Nanobody design against an S1C family serine protease

The target is an S1C family serine protease from Micromonospora maritima.

Target sequence: MAWTDRRRRPVHALRSAATAIRVVPAATGTIDSFSAGVGGVSSSVVTVTADGADGSALGSGIVLDTDGLILTNAHVVAAGSRFSVRLADGRTASATLVGSDAAADIALLRAGDLAGLTPAVLGSDATLRVGDAVLAFGSPLGLAGTVTSGIVSALDRPVDDMTGLIQTDAAINHGNSGGALVDTAGRVVGINVAIATTGQDEGSIGLGFAIPVDTVRAVVTRLTRGEEPA

Starting nanobody, numbered sequentially like the target: QVQLQESGGGLVQAGGSLRLSCAASGRTSSIVLMAWFRQTPGKEREFVAAIDPVLGNTLYADSVKGRLTISRGNAKNTVSLQMNVLKPDDTAVYYCAANTLRGGISKEYWGQGTQVTVSS

Backbone model:
């Protein structure tokens, strides 16, 4: 896999995550490609906690608007009935469920009482090609964003009843599930979905998945306008 | 709702070869990864090899690189482990495993295991 490099001004989250990925600074055109738009991505990625009677689940989410709309996986919110969000800057808020679509594995939360949110910039997966460089962003435990790098390994991969998945060899794990898969411009092209591993740390076999952002758009539009009769 | 059945184990002399097979049944469209693990008595299960059954990408434990090869089998939903230049230390119960993804939820399934014994 070809490593991407950078350089424009590194953003705080990308710079803190650069020790986890191979980045060739400013001397190459590859880093210039990524640096053009990745600057705000970690600020748009949050930690989501769902608490229930029998425990809690933790995942990542993406800020969609300045009013606290948060995108995450449906399976994260299904784990509980009380939700909270932690921003990259450490602020926390309670959140309420706006709606979910279990078949698409997409849910929306509304976090209250947060100002100065940085919404993610959504791109389109329609322009992705196998081999395109991507970064996977997560915000496990509310810490500075976790970033892994890779390429698009496959498009339109069906898995059971989930269709159109993006496959990547960027490491996707529990910490960045629900977070953003972004293109070289820092635009979200997919929403990360981790698979369980059997306690192995032999790394990804090239087996990260993401829900295409255009699927996400359709679901978000439906869930935020209230469900219209089909 | 995936079932896994291993076969091909047995007794072999050091330096010999065996080919293990694992057949998956049930909701196999949910499988995203198939793998082999092995376990000797009194130790934890040890990763051996994994394969993406759709794309064919593989991953190996360092201890088996060059001697053991995971591949897709001839039958649908089957993976194989070709084991060459076997050593007594390869003696173990070999387990097939599968990771699934369904509705964003990932689960793992295990077979019952097949014994491989390498005599000196």
């Amino acid at each position: 896999m070809a490593w991407t490099d950078r350089r424009r001004r590194p953003v705080h989250a990308l710079r803190s995550a650069a020790t986890a990925i191979r980045v060739v600074p400013a001397a190459t055109g590859t880093i210039d490609s990524f640096s053009a738009g990745v600057g705000g991505v970690s600020s748009s990625v949050v930690t989501v906690t769902a608490d229930g009677a029998d425990g809690s689940a933790l995942g990542s989410g993406i800020v969609l608007d300045t009013d606290g709309l948060i995108l995450t996986n449906a399976h994260v919110v299904a784990a509980g009935s009380r939700f909270s969000v932690r921003l990259a800057d450490g602020r926390t808020a309670s959140a309420t469920l706006v709606g979910s679509d279990a078949a698409a594995d997409i849910a929306l939360l509304r976090a209250g009482d947060l100002a100065g949110l940085t919404p993610a910039v959504l791109g389109s997966d329609a322009t992705l090609r196998v081999g395109d460089a991507v970064l996977a962003f997560g915000s496990p435990l509310g810490l500075a964003g976790t970033v892994t790098s890779g390429i698009v390994s496959a498009l339109d991969r069906p898995v059971d009843d989930m269709t159109g998945l993006i496959q990547t060899d960027a490491a996707i794990n529990h910490g960045n599930s629900g977070g953003a898969l972004v293109d070289t411009a820092g635009r979200v092209v997919g929403i990360n979905v981790a698979i369980a591993t059997t306690g192995q740390d032999e790394g990804s076999i090239g087996l990260g998945f993401a829900i295409p952002v255009d699927t996400v758009r359709a679901v978000v539009t439906r869930l935020t306008r209230g469900e219209e009769p089909a | 709702q995936v079932q896994l059945q291993e076969s091909g184990g047995g007794l072999v002399q050091a330096g010999g070869s065996l080919r293990l097979s694992c057949a998956a049944s049930g909701r196999t469209s949910s499988i995203v990864l198939m793998a082999w693990f092995r376990q000797t008595p009194g130790k934890e299960r040890e990763f051996v090899a994994a394969i993406d059954p759709v794309l064919g990408n593989t991953l190996y434990a360092d201890s088996v690189k060059g001697r053991l090869t995971i591949s897709r089998g001839n039958a649908k939903n089957t993976v194989s482990l070709q084991m060459n230049v076997l050593k007594p230390d390869d003696t173990a119960v070999y387990y097939c495993a599968a990771n699934t993804l369904r509705g964003g939820i990932s689960k793992e399934y295990w077979g019952q295991g097949t014994q491989v014994t390498v005599s000196s």

All structures here are computed, and effects on binding are judged from those models rather than measured.

Candidate 1 carries Leu59Gln and Gly104Gln. In the parent, the starting nanobody, Leu59 grazes target Ile205, and the backbone of Gly104 hydrogen-bonds to target His75. With these mutations, the binder's predicted hold loosens sharply. No reliable pose emerges. Glutamine may crowd the glycine's site, though either change could be responsible.

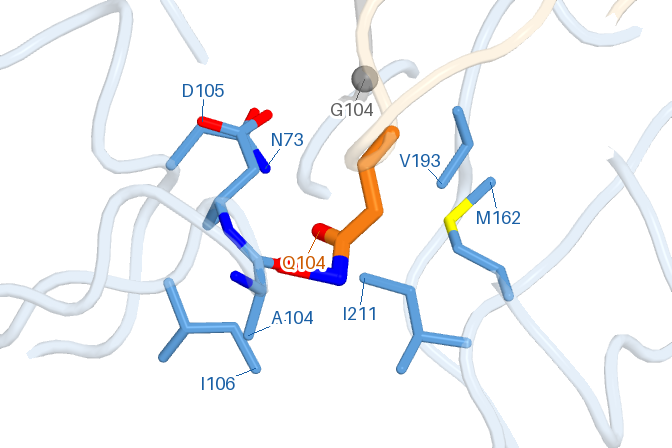
Gly104Gln near target Asp105, Met162 and Val193, with the old side chain gray, the new one orange and target residues blue. The close-ups each come from a single predicted structure, whose polar contacts are dashed; the text follows the consensus of the predictions, so the two can differ.

Candidate 2 combines Arg27Lys, Ile31Gln and Leu55Ser. Arg27 forms a salt bridge with target Asp160, Ile31 brushes target Arg157, and Leu55 lightly contacts target Ala154, Arg157 and Gln167. The binding outlook is likely very negative. The complex cannot be modelled with confidence. Lysine keeps the charge but offers less hydrogen bonding, and two hydrophobic side chains turn polar; these effects cannot be separated.

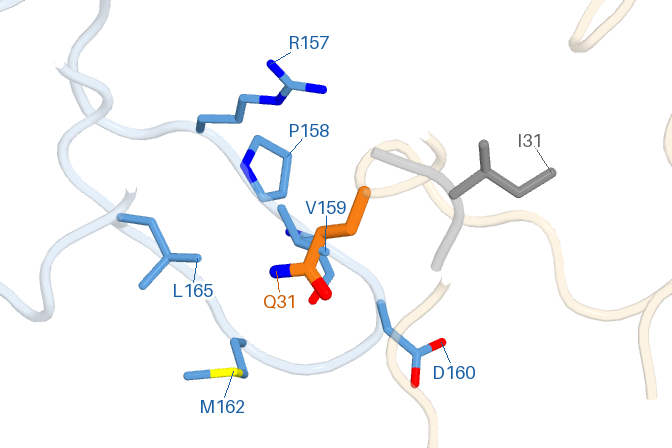
Ile31Gln laid onto the parent's pose, near target Arg157, Pro158 and Val159.

Candidate 3 is Leu101Met. Leu101, in CDR3, rests on a hydrophobic patch formed by target Val159, Val193, Ile195 and Phe209. Predicted affinity holds about steady, and the parent stays. Methionine keeps these contacts except Val193. Elsewhere, binder Leu55 settles against target Ala154, and binder Glu108 leaves target Thr198. The patch seems to accept either nonpolar side chain.

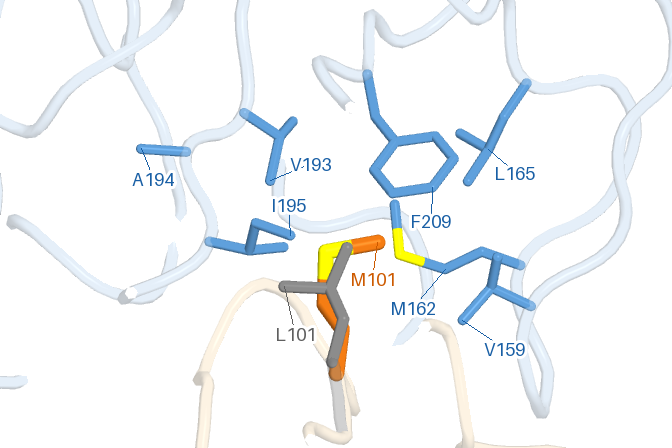
Leu101Met, with the old binder laid onto the new pose, among target Val159, Val193, Ile195 and Phe209.

Candidate 4 is Ile31Phe, at the CDR1 residue that brushes target Arg157. This mutation should make binding much weaker. No dependable pose is found. So light a contact does not explain the loss; the ring may instead disturb the shape of CDR1.

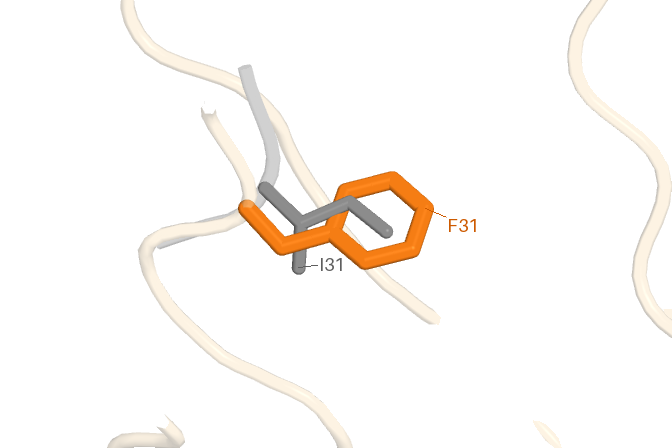
Ile31Phe laid onto the parent's pose, with no target residue close enough to draw.

Candidate 5 is Glu108Thr. Glu108, late in CDR3, lies against target Thr198. The mutation makes for a better predicted binder, and this candidate becomes the parent. Threonine only skims target Ala196, so added contact does not explain the gain. A short, neutral side chain may suit this uncharged stretch better than a carboxylate.

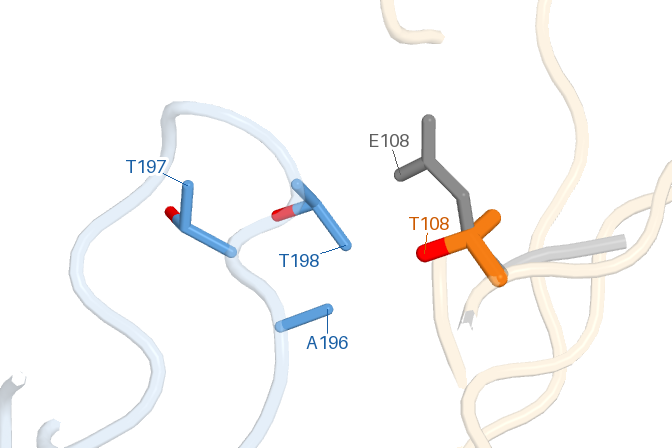
Glu108Thr beside target Ala196, Thr197 and Thr198.

Candidate 6 is Ser106Val. Ser106 sits against target Ile195 and Ala196 and hydrogen-bonds to the Ala196 backbone. With valine, the modelled hold loosens, and the parent stays. The packing survives, but the hydrogen bond goes, as does one from binder Asn99 to the same backbone. The serine hydroxyl probably matters because exposed backbone needs a polar partner.

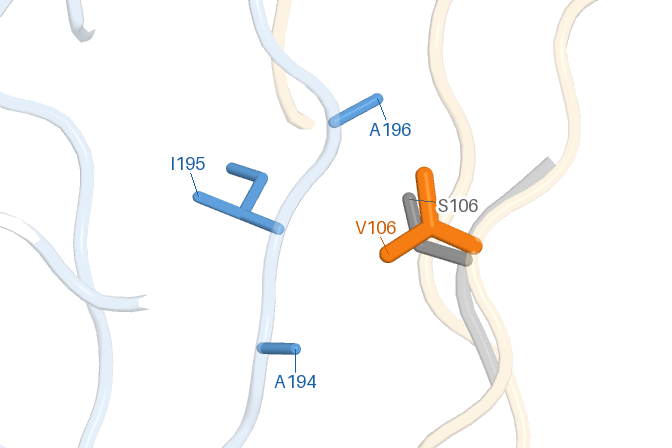
Ser106Val beside target Ala194, Ile195 and Ala196.

Candidate 7 pairs Asn99Pro with Gly103Ser. Asn99 contacts target Ala196 and hydrogen-bonds to its backbone, while Gly103 lies loosely near target His75, Ala102, Ala103, Asp105 and Met162. The predicted outlook for binding is strongly negative. No trustworthy pose results. Both mutations restrict the CDR3 backbone, which may be poorly tolerated in this parent.

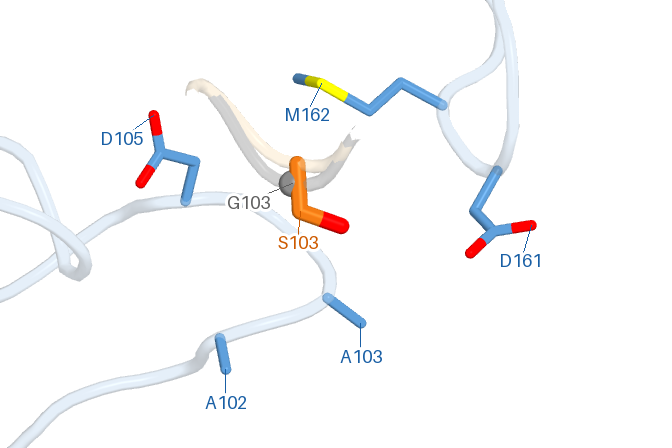
Gly103Ser near target Ala102, Asp105, Asp161 and Met162.

Candidate 8 carries Arg27Pro, Leu33Met and Gly103Arg. Arg27 forms salt bridges with target Asp160 and Asp161, Leu33 leans on target Leu207, and Gly103 makes only glancing contacts. Computed affinity falls steeply, and the binder has no convincing placement. Proline cannot form the salt bridges and arginine may be too large for position 103, but no mutation is isolated.

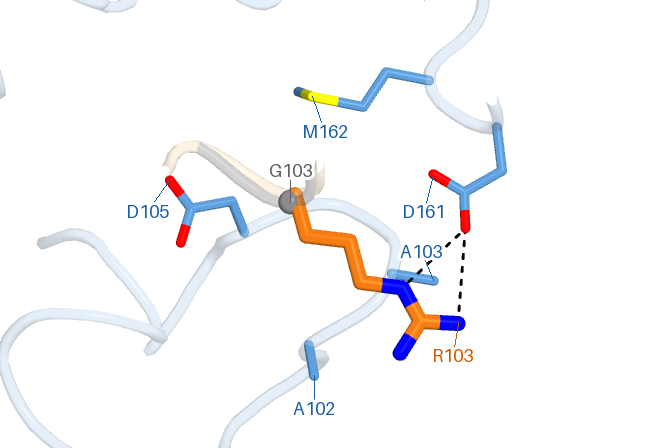
Gly103Arg near target Ala103, Asp105, Asp161 and Met162.

Candidate 9 combines Leu33Met, Arg102Lys and Gly103Phe. Leu33 contacts target Leu207, Arg102 forms a salt bridge with target Asp160, and Gly103 skims the surface around target Met162. Together these should make binding much weaker. Again the pose is uncertain. Bulk at 103 is a plausible cause, but Leu33Met is also shared with candidate 8, and lysine may replace Arg102 poorly.

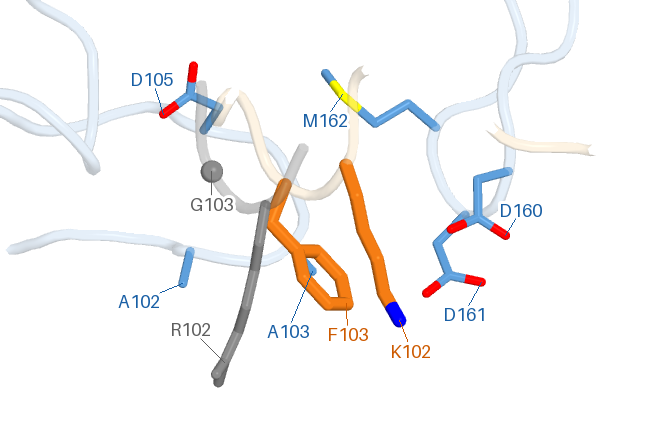
Gly103Phe and Arg102Lys near target Asp105, Asp160, Asp161 and Met162.

Candidate 10 is Leu33Gln alone, changing the CDR1 residue that leans on target Leu207. It makes for a worse predicted binder and is not kept. Glutamine still meets Leu207, joined by binder Val32, but binder Asn99 loses its hydrogen bond to target Ala196. Here the amide gains no hydrogen bond to the target, which may leave its burial uncompensated.

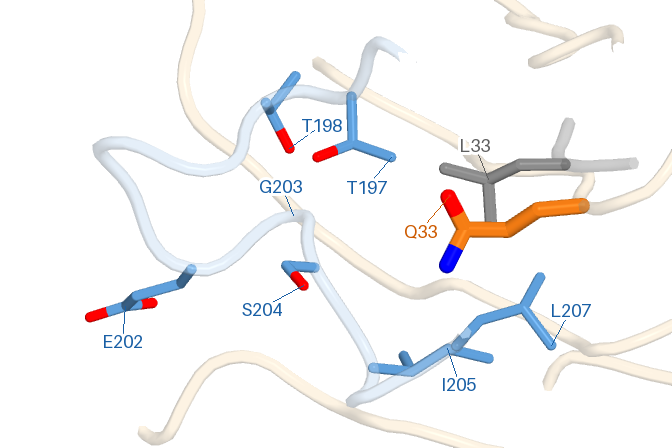
Leu33Gln near target Ser204, Ile205 and Leu207.

Candidate 11 combines Leu33Gln, Val54Tyr and Gly103Ser. Leu33 lies on target Leu207, Val54 in CDR2 on target Arg157, and Gly103 loosely near target Asp105 and Met162. With these mutations the predicted hold tightens, and all three pass into the new parent. Gln33 now hydrogen-bonds to the backbone of target Ile205, Tyr54 spans target Arg157 and Pro158, and Ser103 bonds to target Asp161 through backbone and side chain. Binder Val32, Phe47 and Leu55 gain packing on target Leu207, Ile205 and Ser153, respectively. Since Leu33Gln alone is unfavorable, its partners probably either outweigh it or help it find its hydrogen bond.

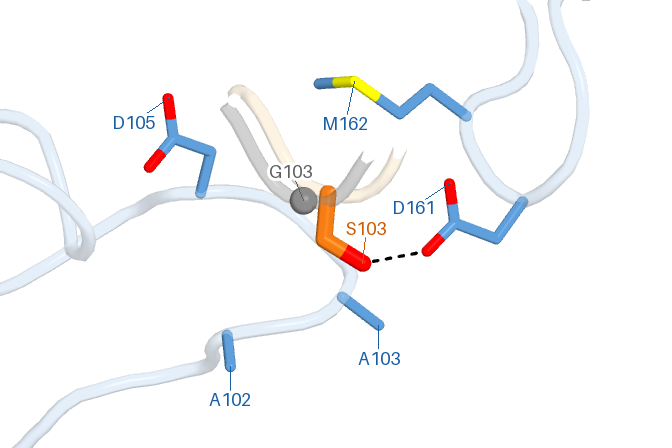
Gly103Ser with target Ala103, Asp105, Asp161 and Met162.

Candidate 12 pairs Asn57Ser with Asn99Pro. Neither asparagine has a consistent target contact in this parent. The binding outlook is likely positive, and the candidate becomes the parent. Ser57 stays clear of the target, while Pro99 rests against target Ser204. Pro99 and Ser103 also appear together in candidate 7, so context matters: here proline may stiffen CDR3 with no hydrogen bond to the target left to lose. A contribution from Ser57 cannot be excluded.

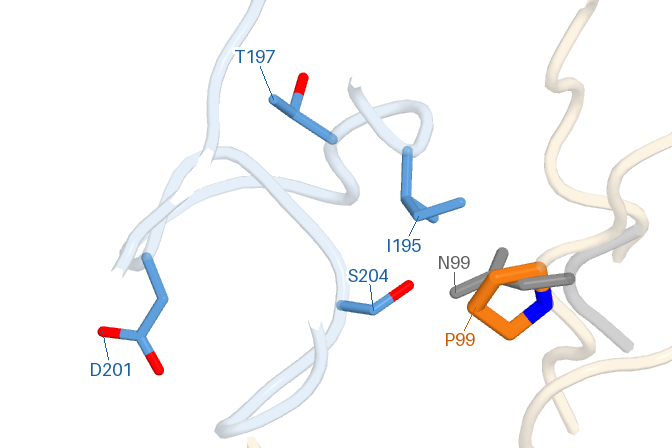
Asn99Pro near target Ile195, Thr197 and Ser204.

Candidate 13 carries Ile31Gln and Ser106Lys. Ile31 grazes target Arg157, and Ser106 lies against target Ile195 and Ala196, bonding to the latter's backbone. Predicted affinity drops heavily, and no credible pose is obtained. Lysine is probably too long for the serine's site, although Ile31Gln, also present in candidate 2, may share the blame.

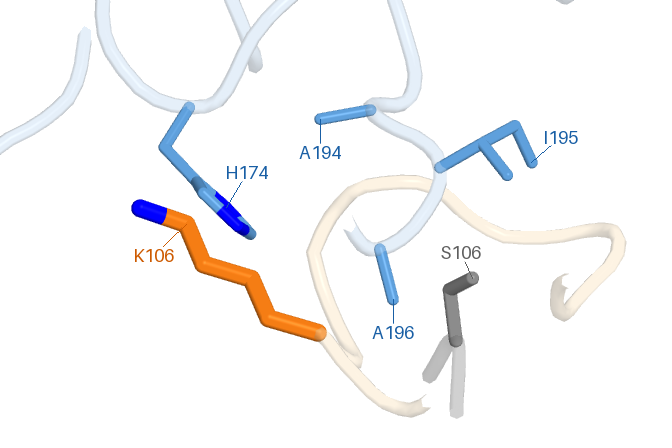
Ser106Lys laid onto the parent's pose, near target His174, Ile195 and Ala196.

Candidate 14 combines Pro99Phe, Ser106Ala and Lys107Arg. Pro99 contacts target Ser204, Ser106 bonds to the backbone of target Ala196, and Lys107 brushes that same residue. These mutations should make binding weaker, so the parent stays. Phe99 meets target Ile205 instead, Arg107 has no stable contact, and Ala106 keeps the packing without the hydrogen bond. This echoes Ser106Val, though losing the proline may also count.

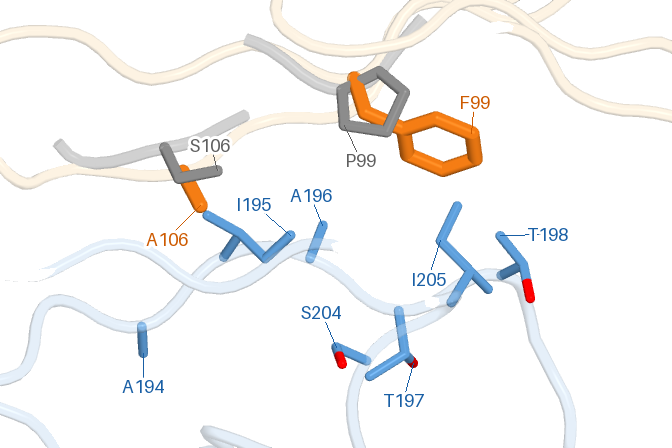
Ser106Ala and Pro99Phe near target Ile195, Ala196, Ser204 and Ile205.

Candidate 15 pairs Leu55Phe with Gly104Asn. Leu55 lies on target Ser153 and Ala154, and the Gly104 backbone hydrogen-bonds to target His75. The pair makes for a much worse predicted binder. The pose shifts: Phe55 meets target Ala154, Arg157 and Gln167, while Asn104 only grazes His75. Binder Gln33 gains packing on target Ile205, and binder Thr100 and Arg102 gain backbone bonds to target Ala196 and Ala194. However, binder Leu101 leaves target Met162, Arg102 loses its packing on target Asp160, and Ser103 loses its backbone bond to target Asp161. Either larger side chain could be displacing CDR3.

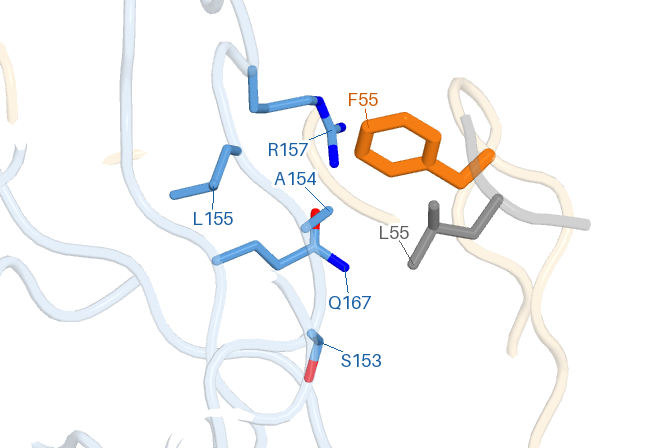
Leu55Phe near target Ser153, Ala154, Arg157 and Gln167.

Candidate 16 is Tyr54Ile. Tyr54 covers target Arg157 and Pro158. With isoleucine, the computed hold loosens greatly. Ile54 scarcely reaches Arg157, and binder Leu55 loses target Ala154; a new bond from binder Thr108 to the backbone of target Ala196 does not compensate. A flat ring likely covers arginine and proline better than a short, branched side chain, suggesting that tyrosine contributes to the gain in candidate 11.

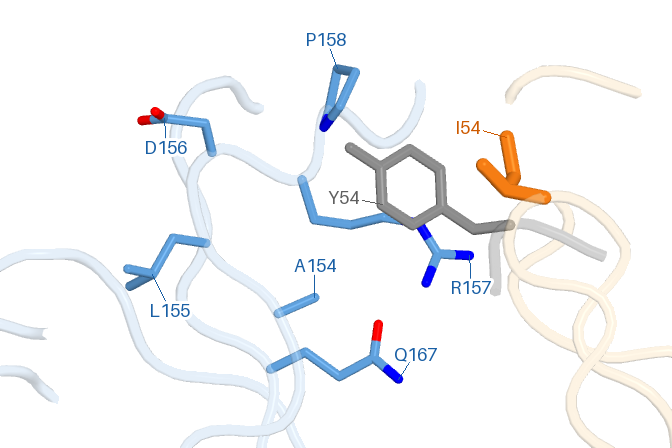
Tyr54Ile near target Ala154, Arg157 and Pro158.

Candidate 17 is Asp52Tyr. Asp52, in CDR2, forms a salt bridge with target Arg157 and hydrogen-bonds to target Gln167. The binding outlook is likely very negative, and the parent stays. No well-defined pose remains. Tyrosine removes the charge and adds bulk at a site that appears to need a compact acid.

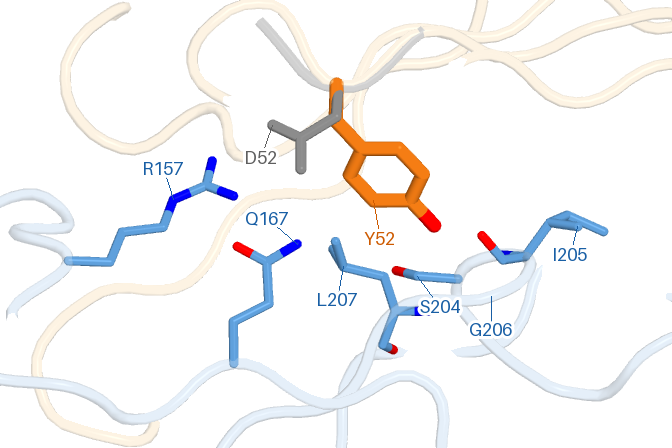
Asp52Tyr laid onto the parent's pose, near target Arg157, Gln167 and Leu207.

The best design overall is candidate 12, carrying Leu33Gln, Val54Tyr, Asn57Ser, Asn99Pro, Gly103Ser and Glu108Thr. Its interface is confidently modelled, and it is predicted to bind far better than the starting nanobody.

Final sequence: QVQLQESGGGLVQAGGSLRLSCAASGRTSSIVQMAWFRQTPGKEREFVAAIDPYLGSTLYADSVKGRLTISRGNAKNTVSLQMNVLKPDDTAVYYCAAPTLRSGISKTYWGQGTQVTVSS

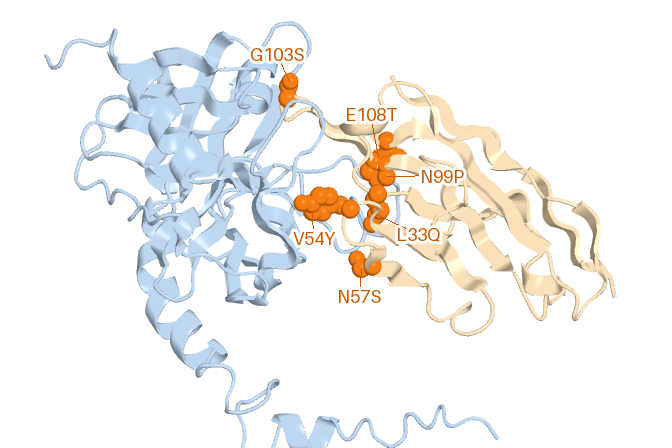
The final complex, with the target pale blue, the binder pale orange and side chains that differ from the start as orange spheres.

The predictions favor a binder that complements the target's charged loop from Arg157 to Asp161. Target Arg157 suits a small acid at binder position 52 and an aromatic ring at 54. Target Asp160 is met by binder Arg27, Ser29 and Arg102, although those residues are never tested singly, and target Asp161 by a small hydrogen-bond donor, binder Ser103.

The hydrophobic surface around target Val159, Val193, Ile195 and Phe209 favors nonpolar side chains, with valine at binder position 32 and leucine or methionine at 101. The backbone of target Ala196 favors the hydroxyl of binder Ser106, and short, neutral threonine is preferred to glutamate at 108. Binder Gln33 and Pro99, beside target Ile205 and Ser204, appear useful only with suitable partners.

The predictions argue against replacing binder Asp52 or Tyr54 with residues lacking their charge or ring, removing the hydroxyl at 106, or putting phenylalanine at 31. More tentatively, since the evidence comes from combined mutations, they favor keeping Leu55, avoiding bulk at 103, and leaving Gly104 in place beside target His75.